Engineer: Which surface does this nanobody cover on its target, a DUF4177 domain-containing protein from the Microgenomates group?
Target: MAEKWKYKRIVAVKSDGLVVQIDGVAQTDRHGTDIDRMLEMYGDAGYKLIATNDTTFGGTPAIQYVFMASAGPLRD
Starting nanobody: EVQLQASGGGLVQAGGSLRLSCAASRSISNIMVDGWYRQAPGKQRELVASIFSNGNTLYPDSVKGRFAISRDNAENTVYLQMNSLKPEDTAVYYCNTEPRGTPDFWGQGTQVTVSS

Predicted structure:
């Protein structure tokens, strides 16, 4: 049975892993949680990490983390 | 079918407080995270609070210490307590619930206007 999927995107600074963006929301105020803790929290809640991509945030090297969860069966 | 109803917005003076409610029409199984978002005119929607199924919370620094998210499972309701409100908090506030195995649910917005 085909599945629908939903995604969450988190961006963290490459050098220290501090989270600076969640679901496209630019965080000029840094969150106090690093990417390792985010992996734990989202994984415990049911999201699965499926991809990472190099990127930048305000000119600073960063990594985008893409998480996936089931959104249920695909209709039709 | 589950519906989320966001309420509790209004007009408040700077320094004031509001409590937003997001009531689900029935219980939702397998909740991974609940969230509050806001969108001001001409801006992208932004996350202002999350609460995970294990009780952990997240806030951007712009609201940290002023906003508190909580969940009442018996009432199928998520709350956002907003204290020390500022004019820059003016926005339409939306709630969502992200369950495993179903699509996300979104509430209709509730307007918050903070005057100086």
């Amino acid at each position: 049975m085909a599945e629908k999927w939903k995604y969450k995107r988190i961006v963290a600074v490459k050098s220290d892993g501090l989270v600076v963006q969640i679901d496209g929301v630019a965080q000029t105020d840094r969150h106090g949680t690093d990417i390792d803790r985010m992996l734990e929290m989202y994984g415990d809640a049911g999201y699965k990490l499926i991809a990472t991509n190099d990127t930048t945030f305000g000119g600073t090297p960063a990594i985008q983390y893409v998480f996936m969860a089931s959104a249920g069966p695909l209709r039709d | 079918e589950v519906q989320l109803q966001a309420s509790g917005g209004g007009l408040v003076q700077a320094g004031g407080s509001l409590r937003l409610s997001c009531a689900a029409s029935r219980s939702i199984s397998n909740i991974m995270v609940d969230g509050w978002y806001r969108q001001a005119p001409g801006k992208q929607r932004e996350l202002v609070a999350s609460i995970f199924s294990n009780g952990n919370t997240l806030y951007p620094d712009s609201v940290k210490g002023r906003f508190a998210i909580s969940r009442d499972n018996a009432e199928n309701t998520v709350y956002l307590q907003m204290n020390s409100l500022k004019p820059e908090d003016t926005a339409v506030y939306y709630c969502n619930t992200e369950p495993r195995g179903t699509p996300d649910f979104w509430g209709q917005g509730t307007q918050v206007t903070v005057s100086s």

Analyst: It covers one face of a helix, including target M38, M41, Y42 and A45, and neighbouring strands carrying K6, K8 and S70. Numbering is sequential along each chain, with no antibody scheme. All structures and binding changes here are computed predictions, not measurements.

Engineer: With the start as the reference, would binder mutations S53L and G101P tighten or loosen the grip?

Analyst: Loosen it greatly, the prediction says, leaving no reliable pose. In the reference, CDR2's S53 grazes target A45, while CDR3's G101 hydrogen-bonds to target S70, backbone to backbone. Proline lacks a backbone NH and could spoil that pairing, though neither mutation is isolated.

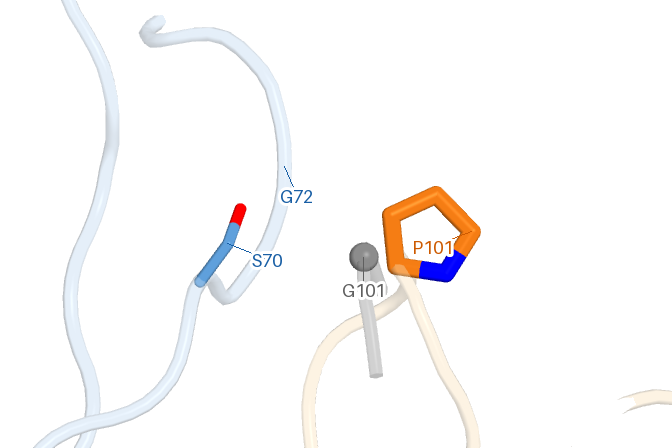
G101P overlaid on the reference pose near S70 and G72, with the old residue gray, the new orange and target residues blue. Each close-up shows one of several predicted models, with close polar atoms joined by dashes; some don't hold up in repeat predictions, and the text doesn't count them.

Engineer: Identify the impact of F52I and G101K on binding strength.

Analyst: Predicted strength decreases. CDR2's F52 rests on target M41 and Y42; isoleucine keeps M41 but trades Y42 for D44 and A45. K101 touches target A71 without the S70 backbone bond. The pose shifts, bringing binder V33 to Y42 and R100 to S70, which apparently cannot compensate.

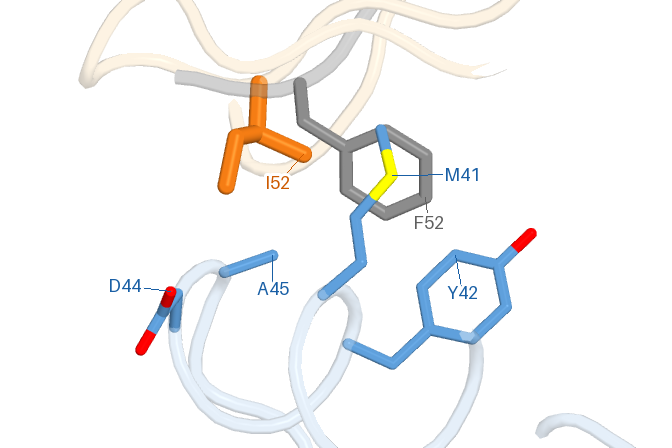
F52I with target M41, Y42, D44 and A45.

Engineer: How does S53L alone affect the thermodynamic favourability of binding?

Analyst: It is essentially unaffected in the prediction, so the reference stays. Serine hardly reaches target A45, and leucine finds no lasting contact. That points to the proline as the problem in the earlier pair.

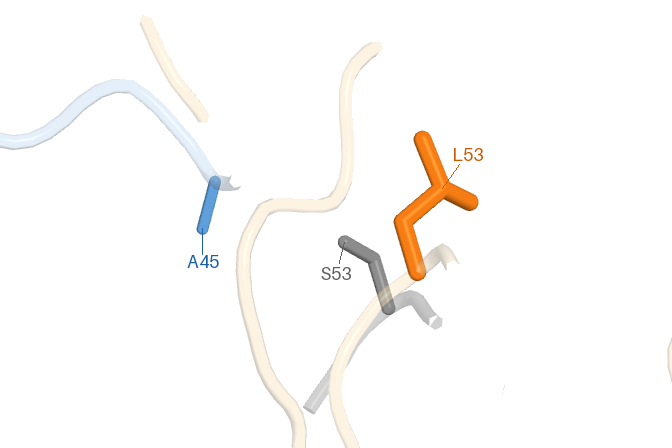
S53L beside target A45.

Engineer: Would S53R tighten or loosen the grip?

Analyst: Tighten it, as modelled, and this candidate becomes the reference. Arginine lies against target A45 and hydrogen-bonds to the backbone of D44, while binder L58 picks up target T33. A long hydrogen-bond donor plausibly suits the exposed carbonyls at this end of the helix.

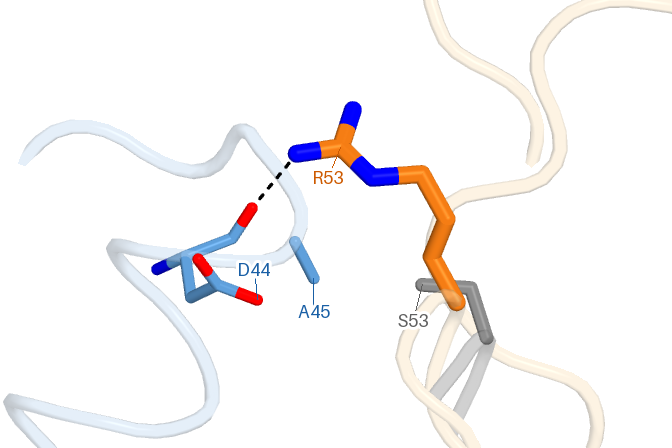
S53R with target D44 and A45.

Engineer: What do R53L and G101V do to binding strength?

Analyst: Computed strength falls sharply, with no dependable pose. Leucine cannot make arginine's bond to target D44, but it is tolerated in the starting design. Suspicion therefore falls on valine, whose branching may disturb the backbone pairing with target S70.

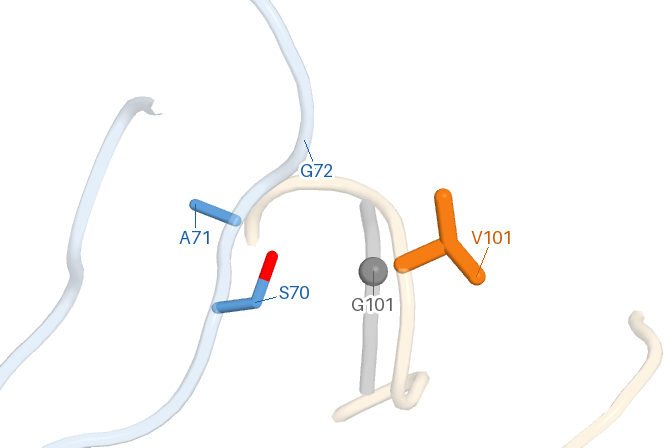
G101V overlaid on the reference pose near target S70, A71 and G72.

Engineer: How does favourability respond to F52Y and Y59W?

Analyst: It goes far down in the prediction, and the pose is uncertain. Tyrosine adds a hydroxyl to the ring lying on target M41 and Y42. Tryptophan enlarges a CDR2 residue that only brushes target H31 and G32. Either might fit poorly.

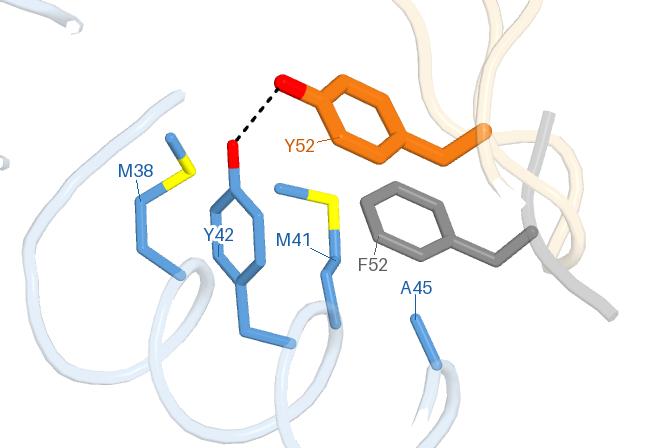
F52Y with target M38, M41, Y42 and A45.

Engineer: Would Y59N and R100W tighten or loosen the grip?

Analyst: They are expected to tighten it, and both enter the reference. N59 has no steady target contact. In CDR3, tryptophan settles against target S70, where arginine only skims K6 and S70. The broad ring and the removal of positive charge near K6 may help, but the credit belongs to the pair.

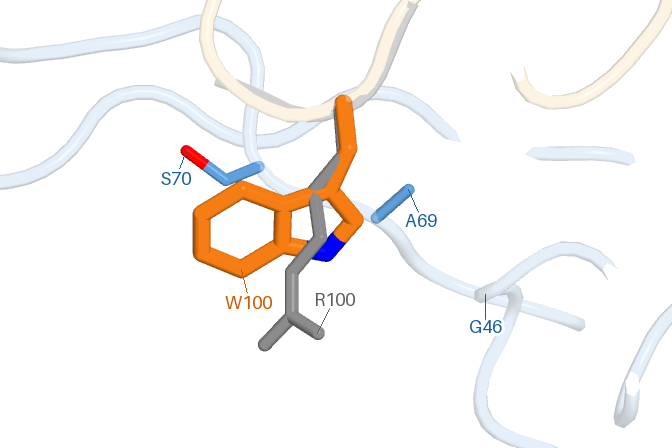
R100W with target G46, A69 and S70.

Engineer: Identify the impact of G101N on binding strength.

Analyst: Predicted strength decreases greatly. Asparagine keeps the backbone pairing with target S70 and adds hydrogen bonds to S70 and the G72 backbone, although binder R53 loses its bond to target D44. These contacts don't explain so large a drop. The loop may need glycine's backbone freedom.

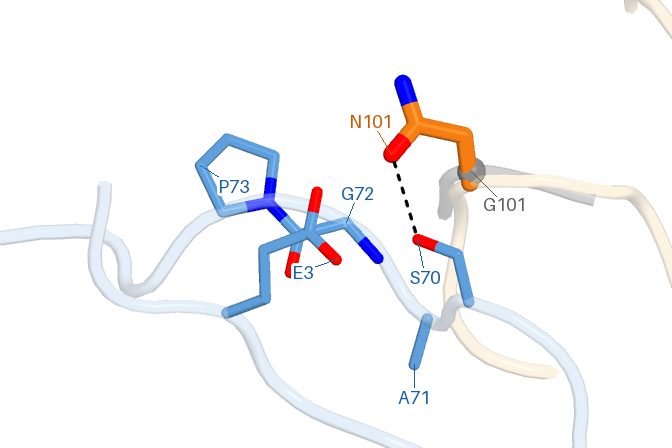
G101N with target E3, S70, A71, G72 and P73.

Engineer: How is favourability affected by N54R and T102H?

Analyst: Hardly at all in the prediction, so neither is kept. In CDR2, position 54 swaps a hydrogen bond with target D44 for a salt bridge and packing. CDR3's position 102 bonds to target K6 through its backbone, which histidine preserves. Both largely maintain existing links.

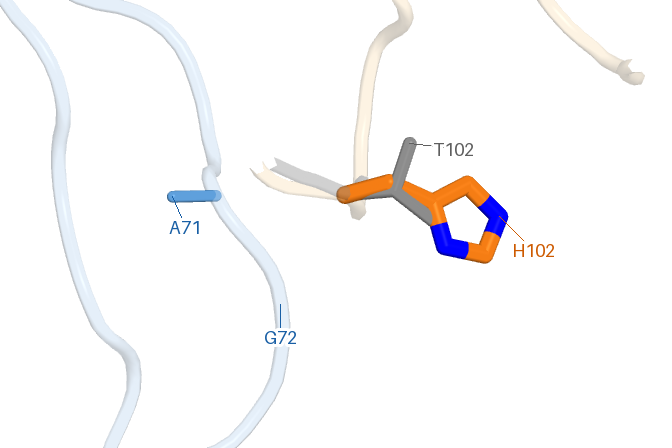
T102H near target A71 and G72.

Engineer: Would R53Y and D104P tighten or loosen the grip?

Analyst: Loosen it severely, as computed, with no trustworthy pose. They remove the arginine bonded to target D44 and the CDR3 aspartate that forms a salt bridge with target K6. Proline also restricts the loop. Either mutation could be responsible.

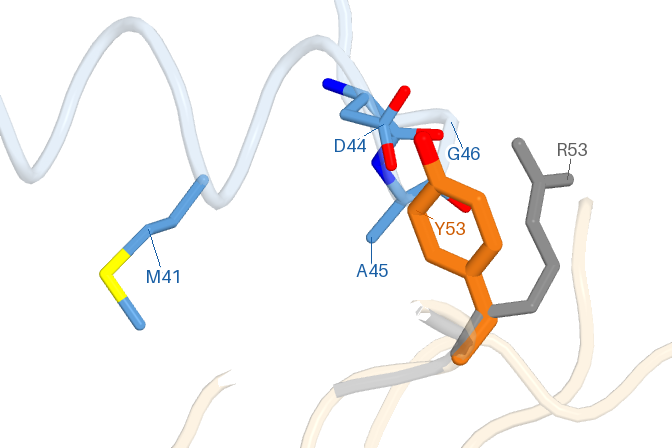
R53Y overlaid on the reference pose near target M41, D44, A45 and G46.

Engineer: What does R53F alone do to binding strength?

Analyst: Modelled strength drops steeply, and no convincing pose emerges. Phenylalanine cannot bond to the target D44 backbone, but serine and leucine manage without that bond. A rigid ring may therefore fit badly beside A45, which could also apply to tyrosine.

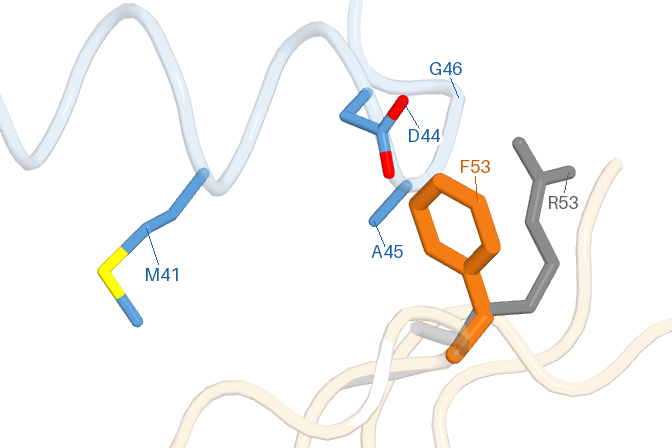
R53F overlaid on the reference pose near target M41, D44, A45 and G46.

Engineer: How does favourability change with E98K and D104E?

Analyst: It is predicted to go far down, without a credible pose. CDR3's E98 makes a salt bridge with target K8 and a hydrogen bond to Y47, so lysine probably brings repulsion. D104E keeps the charge facing target K6 but lengthens the side chain, with an unknown effect of its own.

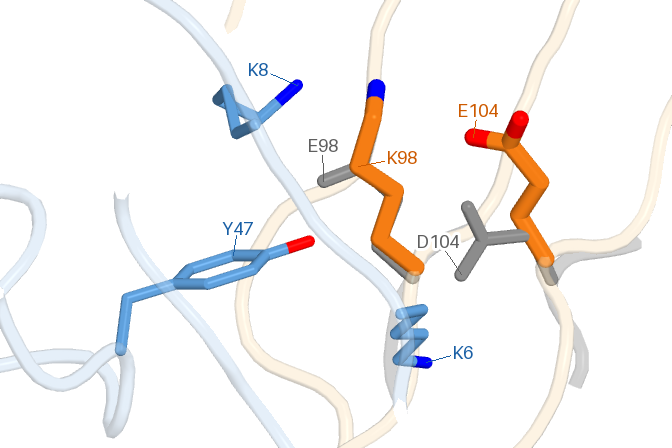
E98K and D104E overlaid on the reference pose near target K6, K8 and Y47.

Engineer: Would N56R and N59P tighten or loosen the grip?

Analyst: Tighten it, by prediction, and the reference takes both. CDR2's position 56 still touches target M41, and arginine adds a salt bridge to E40 despite the like charge of R37 nearby. Binder F52 gains target A45, while binder D61 loses target D29. P59, like asparagine, has no steady contact, though it might stiffen the backbone. Their contributions aren't separated.

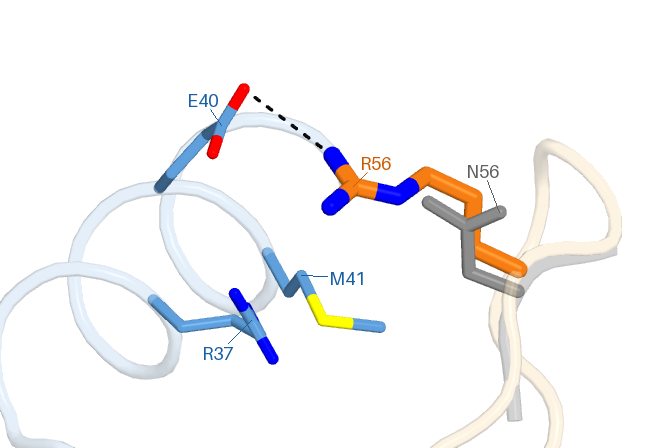
N56R with target R37, E40 and M41.

Engineer: Identify the impact of W100Y and T102W on binding strength.

Analyst: Expected strength decreases greatly. W100's contact with target S70 and T102's backbone bond to target K6 both vanish, and neither replacement finds a stable partner. The smaller ring at 100, the bulk at 102, or both may displace CDR3.

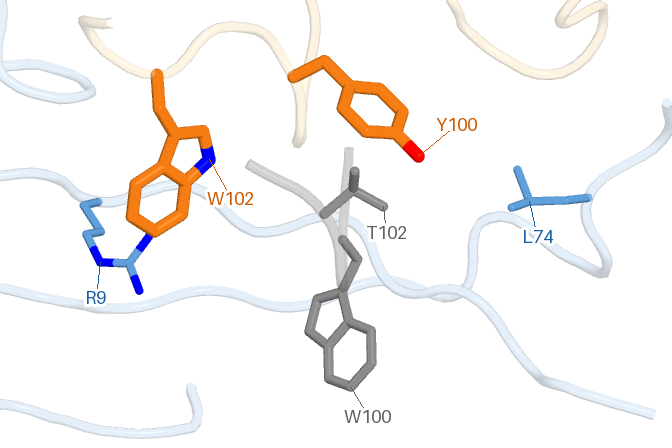
W100Y and T102W near target R9 and L74, with the old binder overlaid on the new pose.

Engineer: How is favourability affected by F52W and R56M?

Analyst: Computed favourability goes far down, and the pose is unresolved. Tryptophan may be too large for phenylalanine's seat on target M41, Y42 and A45, while methionine cannot form the E40 salt bridge. Either could matter.

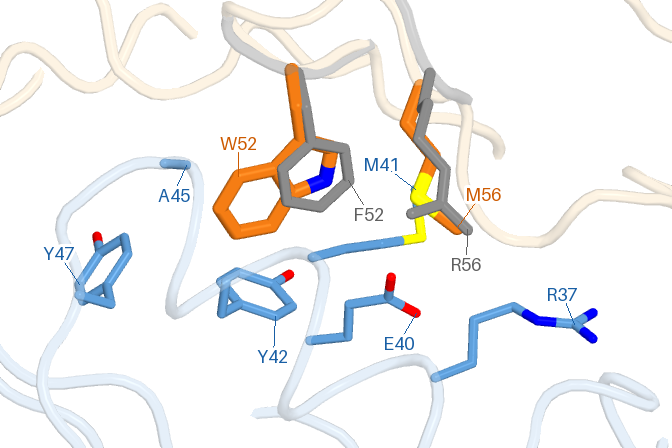
F52W and R56M overlaid on the reference pose near target R37, E40, M41, Y42, A45 and Y47.

Engineer: Would R56K tighten or loosen the grip?

Analyst: Neither, the prediction suggests, so arginine stays. Lysine keeps the salt bridge to target E40, loses the M41 contact and is no longer close to R37. Binder F52 also loses target A45. The positive charge seems to matter more than its carrier.

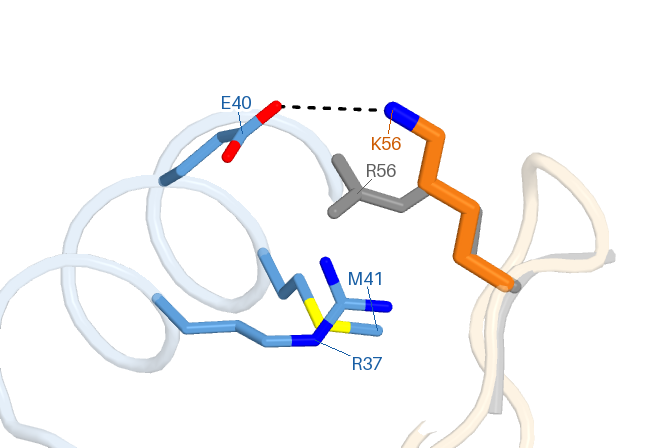
R56K with target R37, E40 and M41.

Engineer: What does E98R do to binding strength?

Analyst: Predicted strength falls drastically, with no reliable pose. The acid that pairs with target K8 and bonds to Y47 becomes a bulky base. This single mutation supports the inference from E98K that positive charge is unwelcome here.

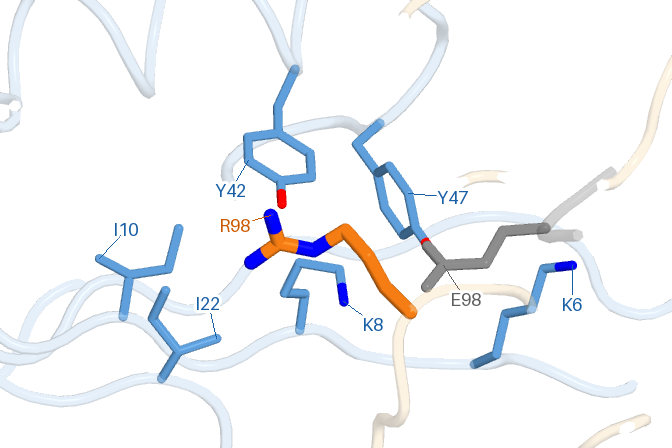
E98R overlaid on the reference pose near target K6, K8, I10, I22, Y42 and Y47.

Engineer: How does favourability respond to F52V?

Analyst: It goes far down, as modelled. Valine keeps target M41 and A45 but, like isoleucine, loses Y42. Binder N54 and R56 add contacts with target D44, and R56 packs more against E40, yet these apparently cannot replace the aromatic packing.

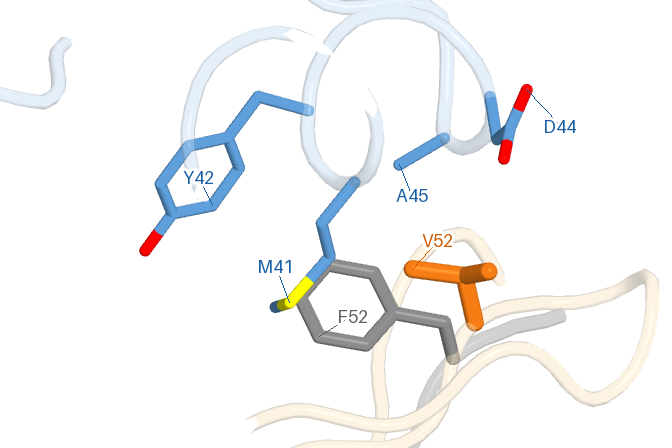
F52V with target M41, Y42, D44 and A45.

Engineer: Which design is best overall?

Analyst: The reference carrying S53R, N56R, Y59P and R100W. It is predicted to bind far better than the start, with moderate confidence in its interface.
Final nanobody: EVQLQASGGGLVQAGGSLRLSCAASRSISNIMVDGWYRQAPGKQRELVASIFRNGRTLPPDSVKGRFAISRDNAENTVYLQMNSLKPEDTAVYYCNTEPWGTPDFWGQGTQVTVSS

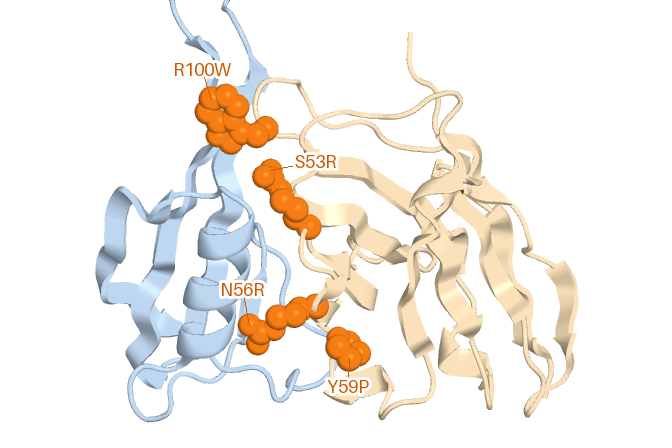
The final complex, with the target pale blue, the binder pale orange and side chains that differ from the start as orange spheres.

Engineer: What does this target want from a binder?

Analyst: On the helix, the predictions favor phenylalanine at binder 52, covering target M41, Y42 and A45. Binder M32 and L58 provide flanking hydrophobic contacts, though neither is varied. They also favor arginine at 53, whose backbone partner in the final model is target A45, and arginine or lysine at 56 facing target E40.

On the strands, they favor the acids E98 and D104 opposite target K8 and K6, glycine at 101 pairing with the S70 backbone, and preserved backbone bonds from 99 and 102 to K6. W100 against S70 and P59 belong to the best design, though each arrives with another mutation.

The predictions argue against positive charge at 98, aromatic rings at 53, small branched residues at 52 and replacing G101, even with a residue that adds hydrogen bonds.